Mutating a minibinder against a bacterial two-component regulator

The target was a bacterial two-component transcriptional regulator, possibly just one domain of the full protein.

Target sequence: MLARRANPDSVQTKLSVGDLELDLLTRKVQRAGQDIDLQPREFRLLEYLMKHSGQVVTRTMLLENVWEYHFDPQTNVIDVHISRLRSKIDKNFEEPLLHTIRGAGYSLRAAD

The site ran along a target helix spanning roughly N76 to D90, through the loop after it and onto a strand around T100. The binder was a 92-residue design that faced this surface with two helices.

Starting binder: EEDLDEELERLQRRYQRAYNRLRRLDYRIDDLWDEYHRRGRRSRRRRRRRQRIYDALERLWEKLDRLYDRIMEVLERRARRRRRRRRRRRRR

In silico complex, binder last:
């Protein structure tokens, strides 16, 4: 059980993975102190991946929790959004955070 | 009518081909990051290779966005035409 359940100021408003920080109230995202400009779907995608940091997130989990599921005739759009997000948060930095786990899904995690 | 269906099929095939290429490059970028870390950060050639792949990925997702939008437009036009045909049949 984590001690942060002791609640007088414990509403979690920020997520961090390595040097990536996301502020849930302001919707500001920074990597190594640099602002990252995300579209709304990209922000929700990053939020979900950060909340599951270190875990493999399947395409089904992303459909259920970031997309509304239905109907999209091109379910491959998840992989396109992941590619865009990866470019924004990894391309210009020294450590990758977003990883493709072949045959399984995606994982956001800091190097060791 | 039939030209909308044919247009949709052509757009979907183009989308699938671009998507397959994006997936291959996406796997390659993971491999290149793994090699970069195993070998240290000294190789400017490996860094430039990664950057070129990211540039290619950016062009592909822009293309896929445009194809997705066109597909959605064709689907909407087909749905509207089908609704108008059903309304005319009921008036008869």
């Amino acid at each position: 059980m984590l001690a942060r359940r002791a609640n007088p100021d414990s509403v979690q408003t920020k997520l961090s993975v390595g040097d990536l920080e996301l502020d849930l109230l302001t919707r500001k995202v920074q990597r190594a102190g640099q602002d990252i400009d995300l579209q709304p779907r990209e922000f929700r995608l990053l939020e979900y991946l950060m909340k599951h940091s270190g875990q493999v997130v399947t395409r089904t989990m992303l459909l259920e929790n970031v997309w509304e599921y239905h109907f999209d005739p091109q379910t491959n759009v998840i992989d396109v959004h992941i590619s865009r997000l990866r470019s924004k948060i990894d391309k210009n930095f020294e450590e990758p955070l977003l990883h493709t786990i072949r045959g399984a899904g995606y994982s956001l995690r800091a190097a060791d | 009518e039939e030209d909308l269906d044919e247009e949709l099929e052509r757009l979907q095939r183009r989308y699938q081909r671009a998507y397959n290429r994006l997936r291959r490059l996406d796997y390659r970028i993971d491999d290149l990051w793994d090699e970069y870390h195993r070998r240290g950060r000294r190789s400017r050639r490996r860094r430039r290779r990664r950057q070129r792949i990211y540039d290619a990925l950016e062009r592909l997702w822009e293309k896929l966005d445009r194809l997705y939008d066109r597909i959605m437009e064709v689907l909407e036009r087909r749905a509207r035409r089908r609704r108008r045909r059903r309304r005319r049949r009921r008036r008869r």

All structures and outcomes here were computed, with the effect of each mutation inferred from a predicted complex rather than measured. Each mutant was made from the best design so far and compared with it.

1. With Y19Q, the binder was predicted to bind less strongly. In the first helix, Y19 had packed against target N76 and D79 and hydrogen-bonded to D79. Glutamine managed only a hydrogen bond to the N76 backbone, and nearby binder R23 lost its bond to target Y106. Losing the ring's broad surface probably loosened this patch, and tyrosine stayed.

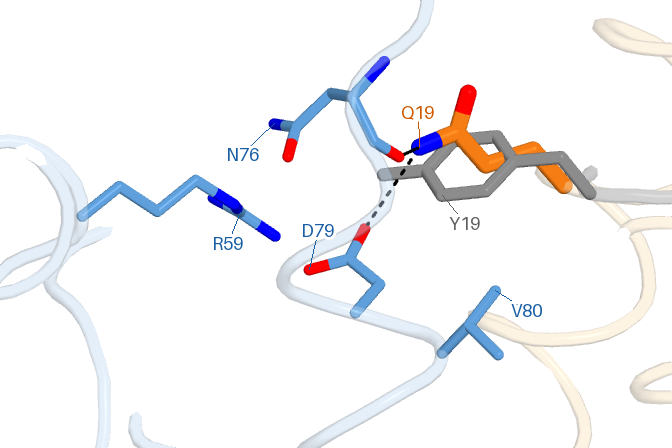
Y19Q near target N76, D79 and V80, with the old side chain in gray, the new one in orange and target residues in blue. Each close-up shows one of several predicted models, with close polar atoms joined by dashes; a bond that most other predictions lack is treated as absent in the text.

2. Per the model, R47N probably left recognition of the target intact. R47, in the second helix, had formed a salt bridge with target E94, while the shorter, neutral asparagine made no lasting contact. That charge pair seemed dispensable, but removing it offered no advantage, so R47 remained.

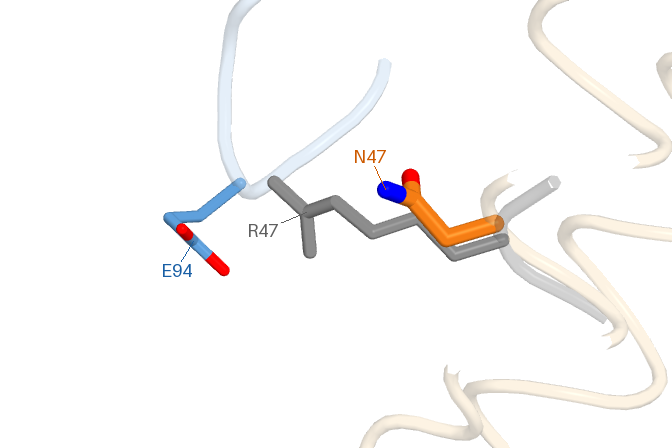
R47N with target E94.

3. D30N came out as a probable wash on this target and was not kept. Swapping this first-helix carboxylate for an amide removed a salt bridge to target R86. Asparagine still lay against target T100 and hydrogen-bonded to its backbone, which suggested that shape and hydrogen bonding could suffice here without the charge.

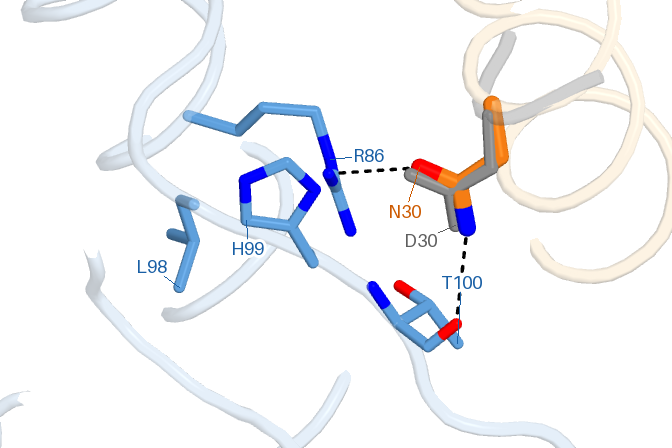
D30N among target R86, H99 and T100.

4. Honestly, the W61H mutant looked like an improvement in the prediction. The second-helix tryptophan had only rested against target R84. Histidine packed on both S83 and R84 of the target, hydrogen-bonded to S83, and reached R84 with a bond from its own backbone. A compact, polar ring apparently suited this spot, even though binder D26 lost its salt bridge to target R86. This became the best design so far.

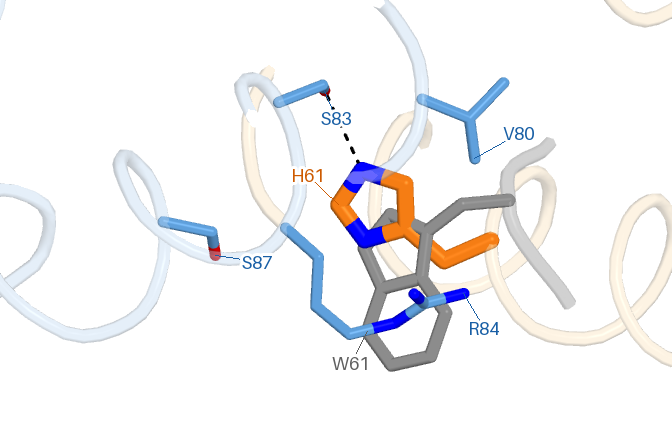
W61H beside target S83, R84 and S87.

5. After Y54F, the binder likely bound as before, according to the model. Y54, in the second helix, had lain against target S87 and K91. Phenylalanine kept both contacts and added target R86, so the hydroxyl appeared unnecessary for this packing. With no clear gain, tyrosine was retained.

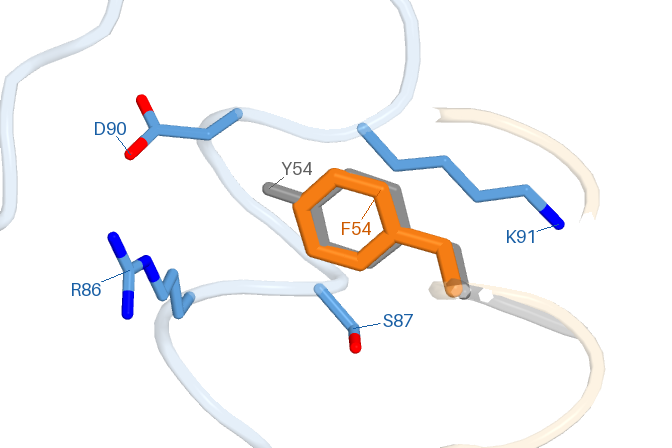
Y54F near target R86, S87 and K91.

6. With D65F, the binder was expected to bind more strongly. D65, a turn along the helix from H61, had made a salt bridge with target R84. Phenylalanine gave that up and packed against target V77, V80, H81 and R84. Covering two valines, a histidine ring and the arginine was plausibly worth more than an exposed charge pair. The mutation joined W61H in the best design so far.

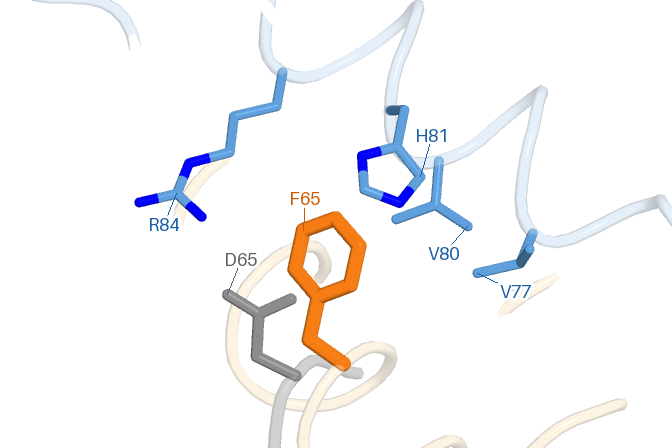
D65F with target V77, V80, H81 and R84.

7. Per the model, Q12Y probably impaired recognition of the target. Q12, early in the first helix, had no steady partner, whereas tyrosine packed against target Q74. No contacts were lost elsewhere, so the contacts did not explain the decline. The mutation was dropped.

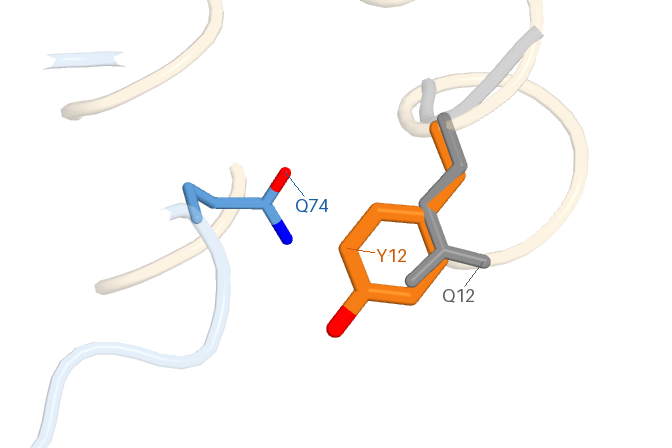
Q12Y next to target Q74.

8. For D26E, the computed verdict was a probable wash. This first-helix aspartate had hydrogen-bonded to target S83. The longer glutamate kept that bond, packed on S83 and restored a salt bridge to target R86. As with D30N, pairing a charge with R86 seemed to matter little, and D26 stayed.

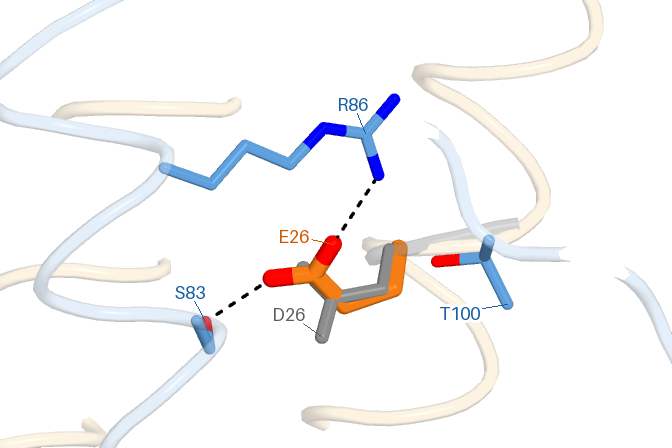
D26E near target S83, R86 and T100.

9. The Y19F mutant looked like a wash in the model and was set aside. Phenylalanine could not hydrogen-bond to target D79, but it still packed on target N76 and D79 and also reached V80. Taken with Y19Q, this pointed to the aromatic ring as the useful part of Y19, with the hydroxyl optional.

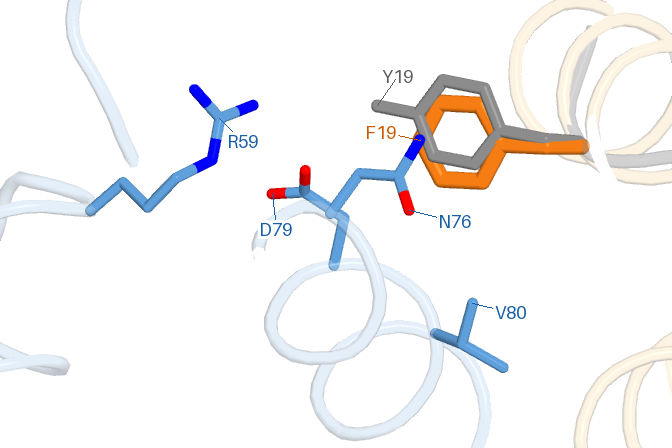
Y19F with target N76, D79 and V80.

10. After W33Y, predicted binding was about what it had been. W33, late in the first helix, had covered E94 and P96 in the target loop, while tyrosine touched only P96. Aromatic rings often sit well against proline, and keeping that contact may have been enough. Tryptophan remained in place.

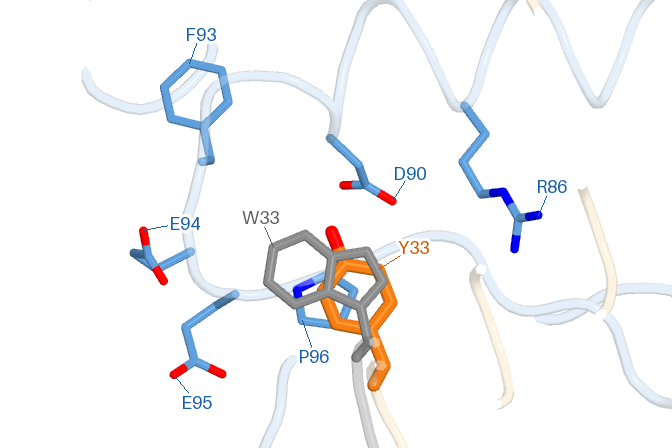
W33Y by the target loop containing F93, E94, E95 and P96.

11. With R41N, the binder was predicted to bind just as strongly. R41 sat in the loop between the binder's helices and only grazed target E94, and asparagine had no consistent contact. There was apparently little to lose here, and the mutation was not adopted.

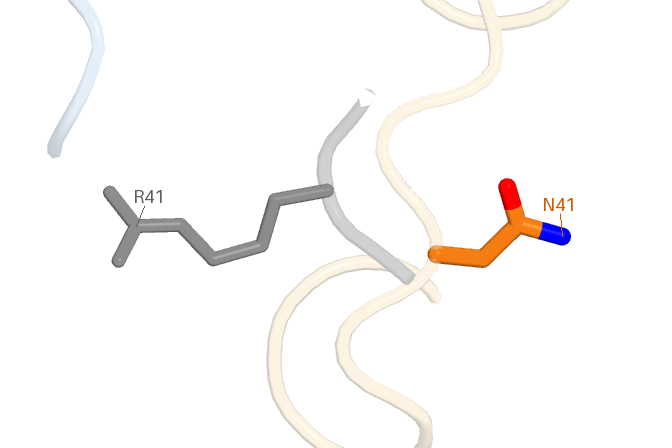
R41N, with the old binder laid onto the new pose and no target residue close enough to draw.

12. Per the model, L22P probably impaired recognition severely. L22 had packed against target V80 and S83 from the middle of the first helix, and proline held neither contact. Binder R23 also lost its packing on target D79 and its bond to Y106, and binder Y27 came off target T100. Proline lacks the backbone NH that a helix needs, so distortion probably compounded the lost hydrophobic contact. Leucine stayed.

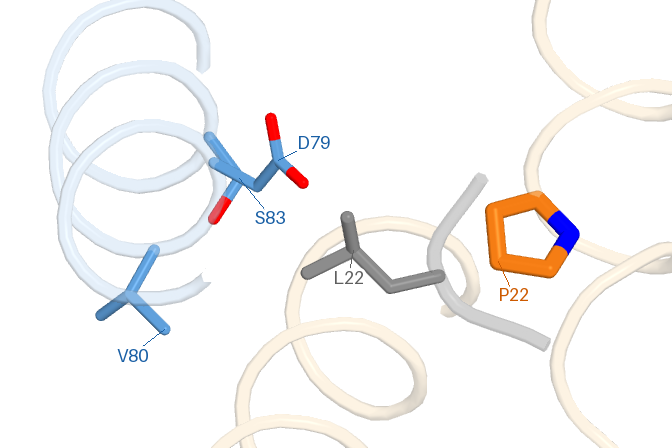
L22P facing target D79, V80 and S83.

13. R84A was a probable wash in the prediction. This was the binder's own R84, far along its second helix, not the target arginine with the same number. Neither it nor alanine made a steady target contact, which fit the unchanged outcome. The mutation was not carried forward.

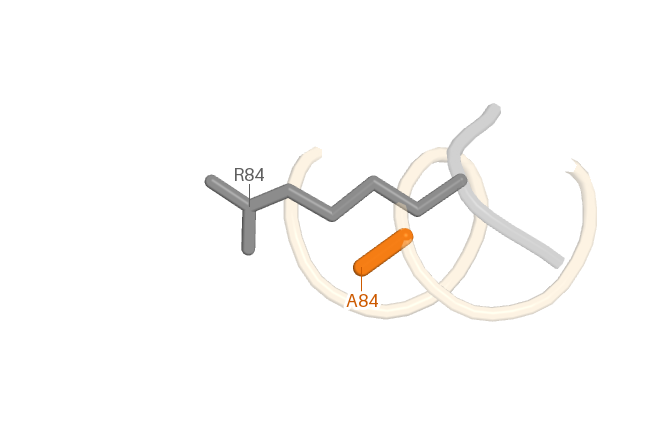
Binder R84A, with no target residue near enough to show.

14. Honestly, the L64F mutant looked like a wash in the model. L64, in the second helix, had packed on target V80, and phenylalanine reached both V77 and V80. Binder F65 already touched those valines, so another ring may have had little to add. Leucine was retained.

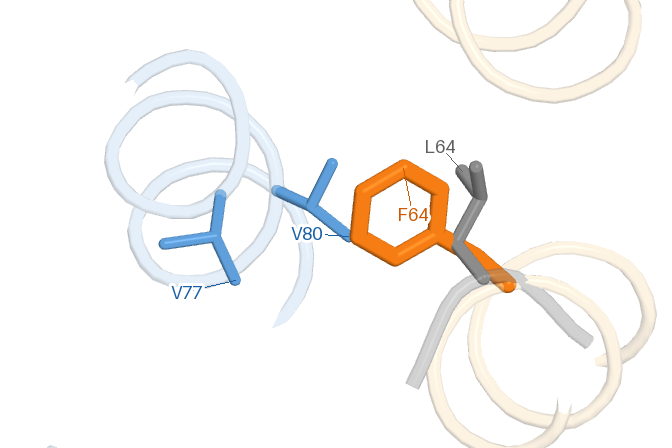
L64F against target V77 and V80.

15. After H61Y, the binder likely bound more loosely, going by the prediction. Tyrosine still hydrogen-bonded to target S83 and packed on S83 and R84. It added contacts with target S87 and the S83 backbone, but lost histidine's bond to the R84 backbone. Since both tryptophan and tyrosine fared worse than histidine, a smaller polar ring probably fit best against the target helix. H61 stayed.

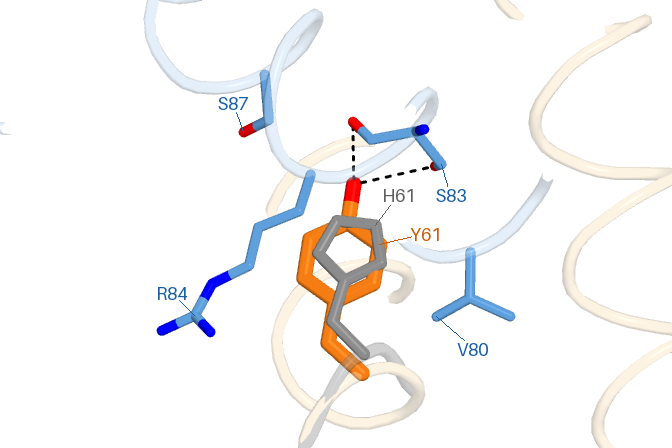
H61Y beside target S83, R84 and S87.

16. With Y27F, the binder was expected to bind about as strongly. Y27, in the first helix, had packed on target T100 and R102. Phenylalanine did the same, and its backbone hydrogen-bonded to R102. The hydroxyl seemed to contribute little, and the best design so far was unchanged.

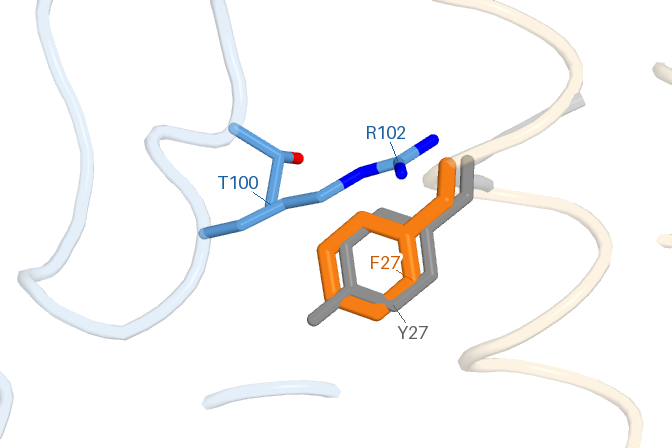
Y27F with target T100 and R102.

17. Per the model, E62Q probably left recognition as it was. Although it neighbored H61 in the second helix, E62 had no stable contact with the target, and neither did glutamine. The negative charge appeared unimportant here, and the mutation was not kept.

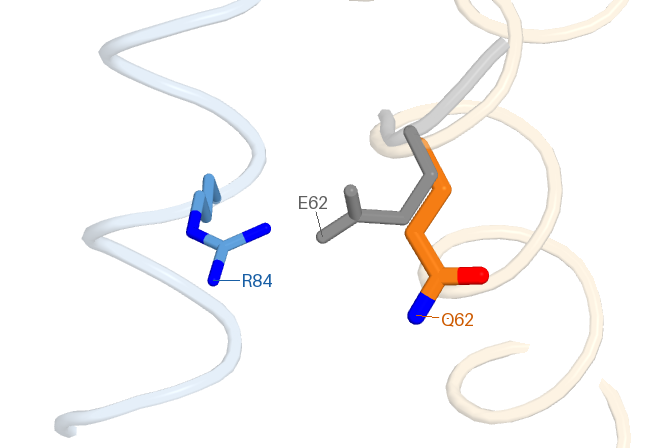
E62Q near target R84.

18. R41K came back as a probable wash in the model. Lysine preserved the positive charge in the binder's loop but lost even arginine's glancing contact with target E94. Together with R41N, this suggested that the position did little at the interface, charged or not. R41 remained.

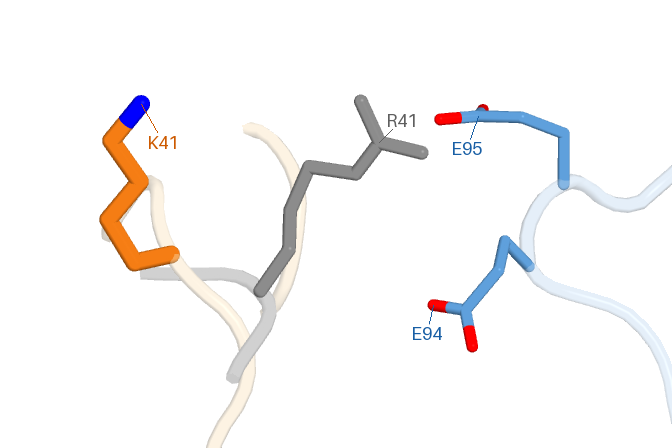
R41K near target E94 and E95.

19. The Y27W mutant looked like a wash in the prediction and was not adopted. Tryptophan packed on target R102, with a hydrogen bond from its own backbone, but gave up the contact with target T100. Tyrosine, phenylalanine and tryptophan all fared alike, perhaps because each offered a flat face to the arginine.

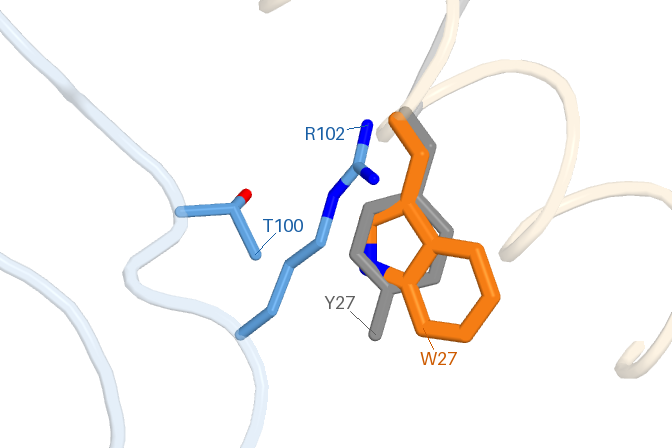
Y27W with target T100 and R102.

The best design overall was W61H+D65F. It was predicted to bind far better than the starting design, with a confidently modelled interface.

Final binder: EEDLDEELERLQRRYQRAYNRLRRLDYRIDDLWDEYHRRGRRSRRRRRRRQRIYDALERLHEKLFRLYDRIMEVLERRARRRRRRRRRRRRR

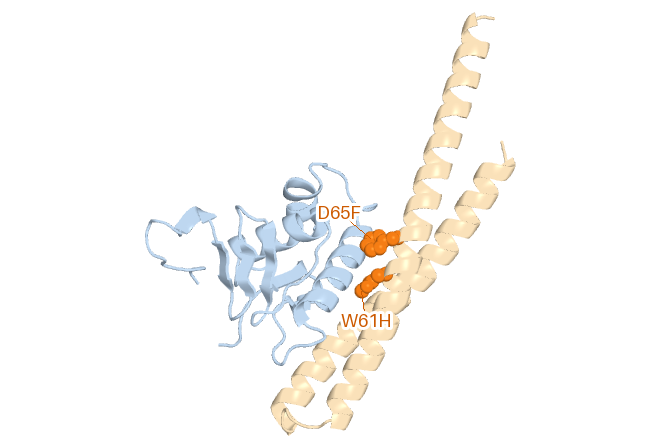
The whole final complex, with the target in pale blue, the binder in pale orange and the side chains that differ from the start as orange spheres.

What the predictions favored was close packing along the target helix from N76 to R84. On the binder, that meant a histidine at 61 to hydrogen-bond with target S83, and a phenylalanine at 65 over target V77, V80, H81 and R84. It also meant an aromatic ring at 19 against target N76 and D79, and a helix-friendly hydrophobic residue such as leucine at 22 against target V80 and S83.

Binder positions 27, 33 and 54 accepted the other aromatics tried, and 64 took leucine or phenylalanine. Individual salt bridges to target R86 and E94 made little predicted difference, while those from binder R23 to target D79 and from binder D55 and E58 to target K91 were never tested directly. The predictions argued most strongly against proline at binder position 22, and also against glutamine at 19, the larger rings at 61, aspartate in place of phenylalanine at 65 and tyrosine at 12.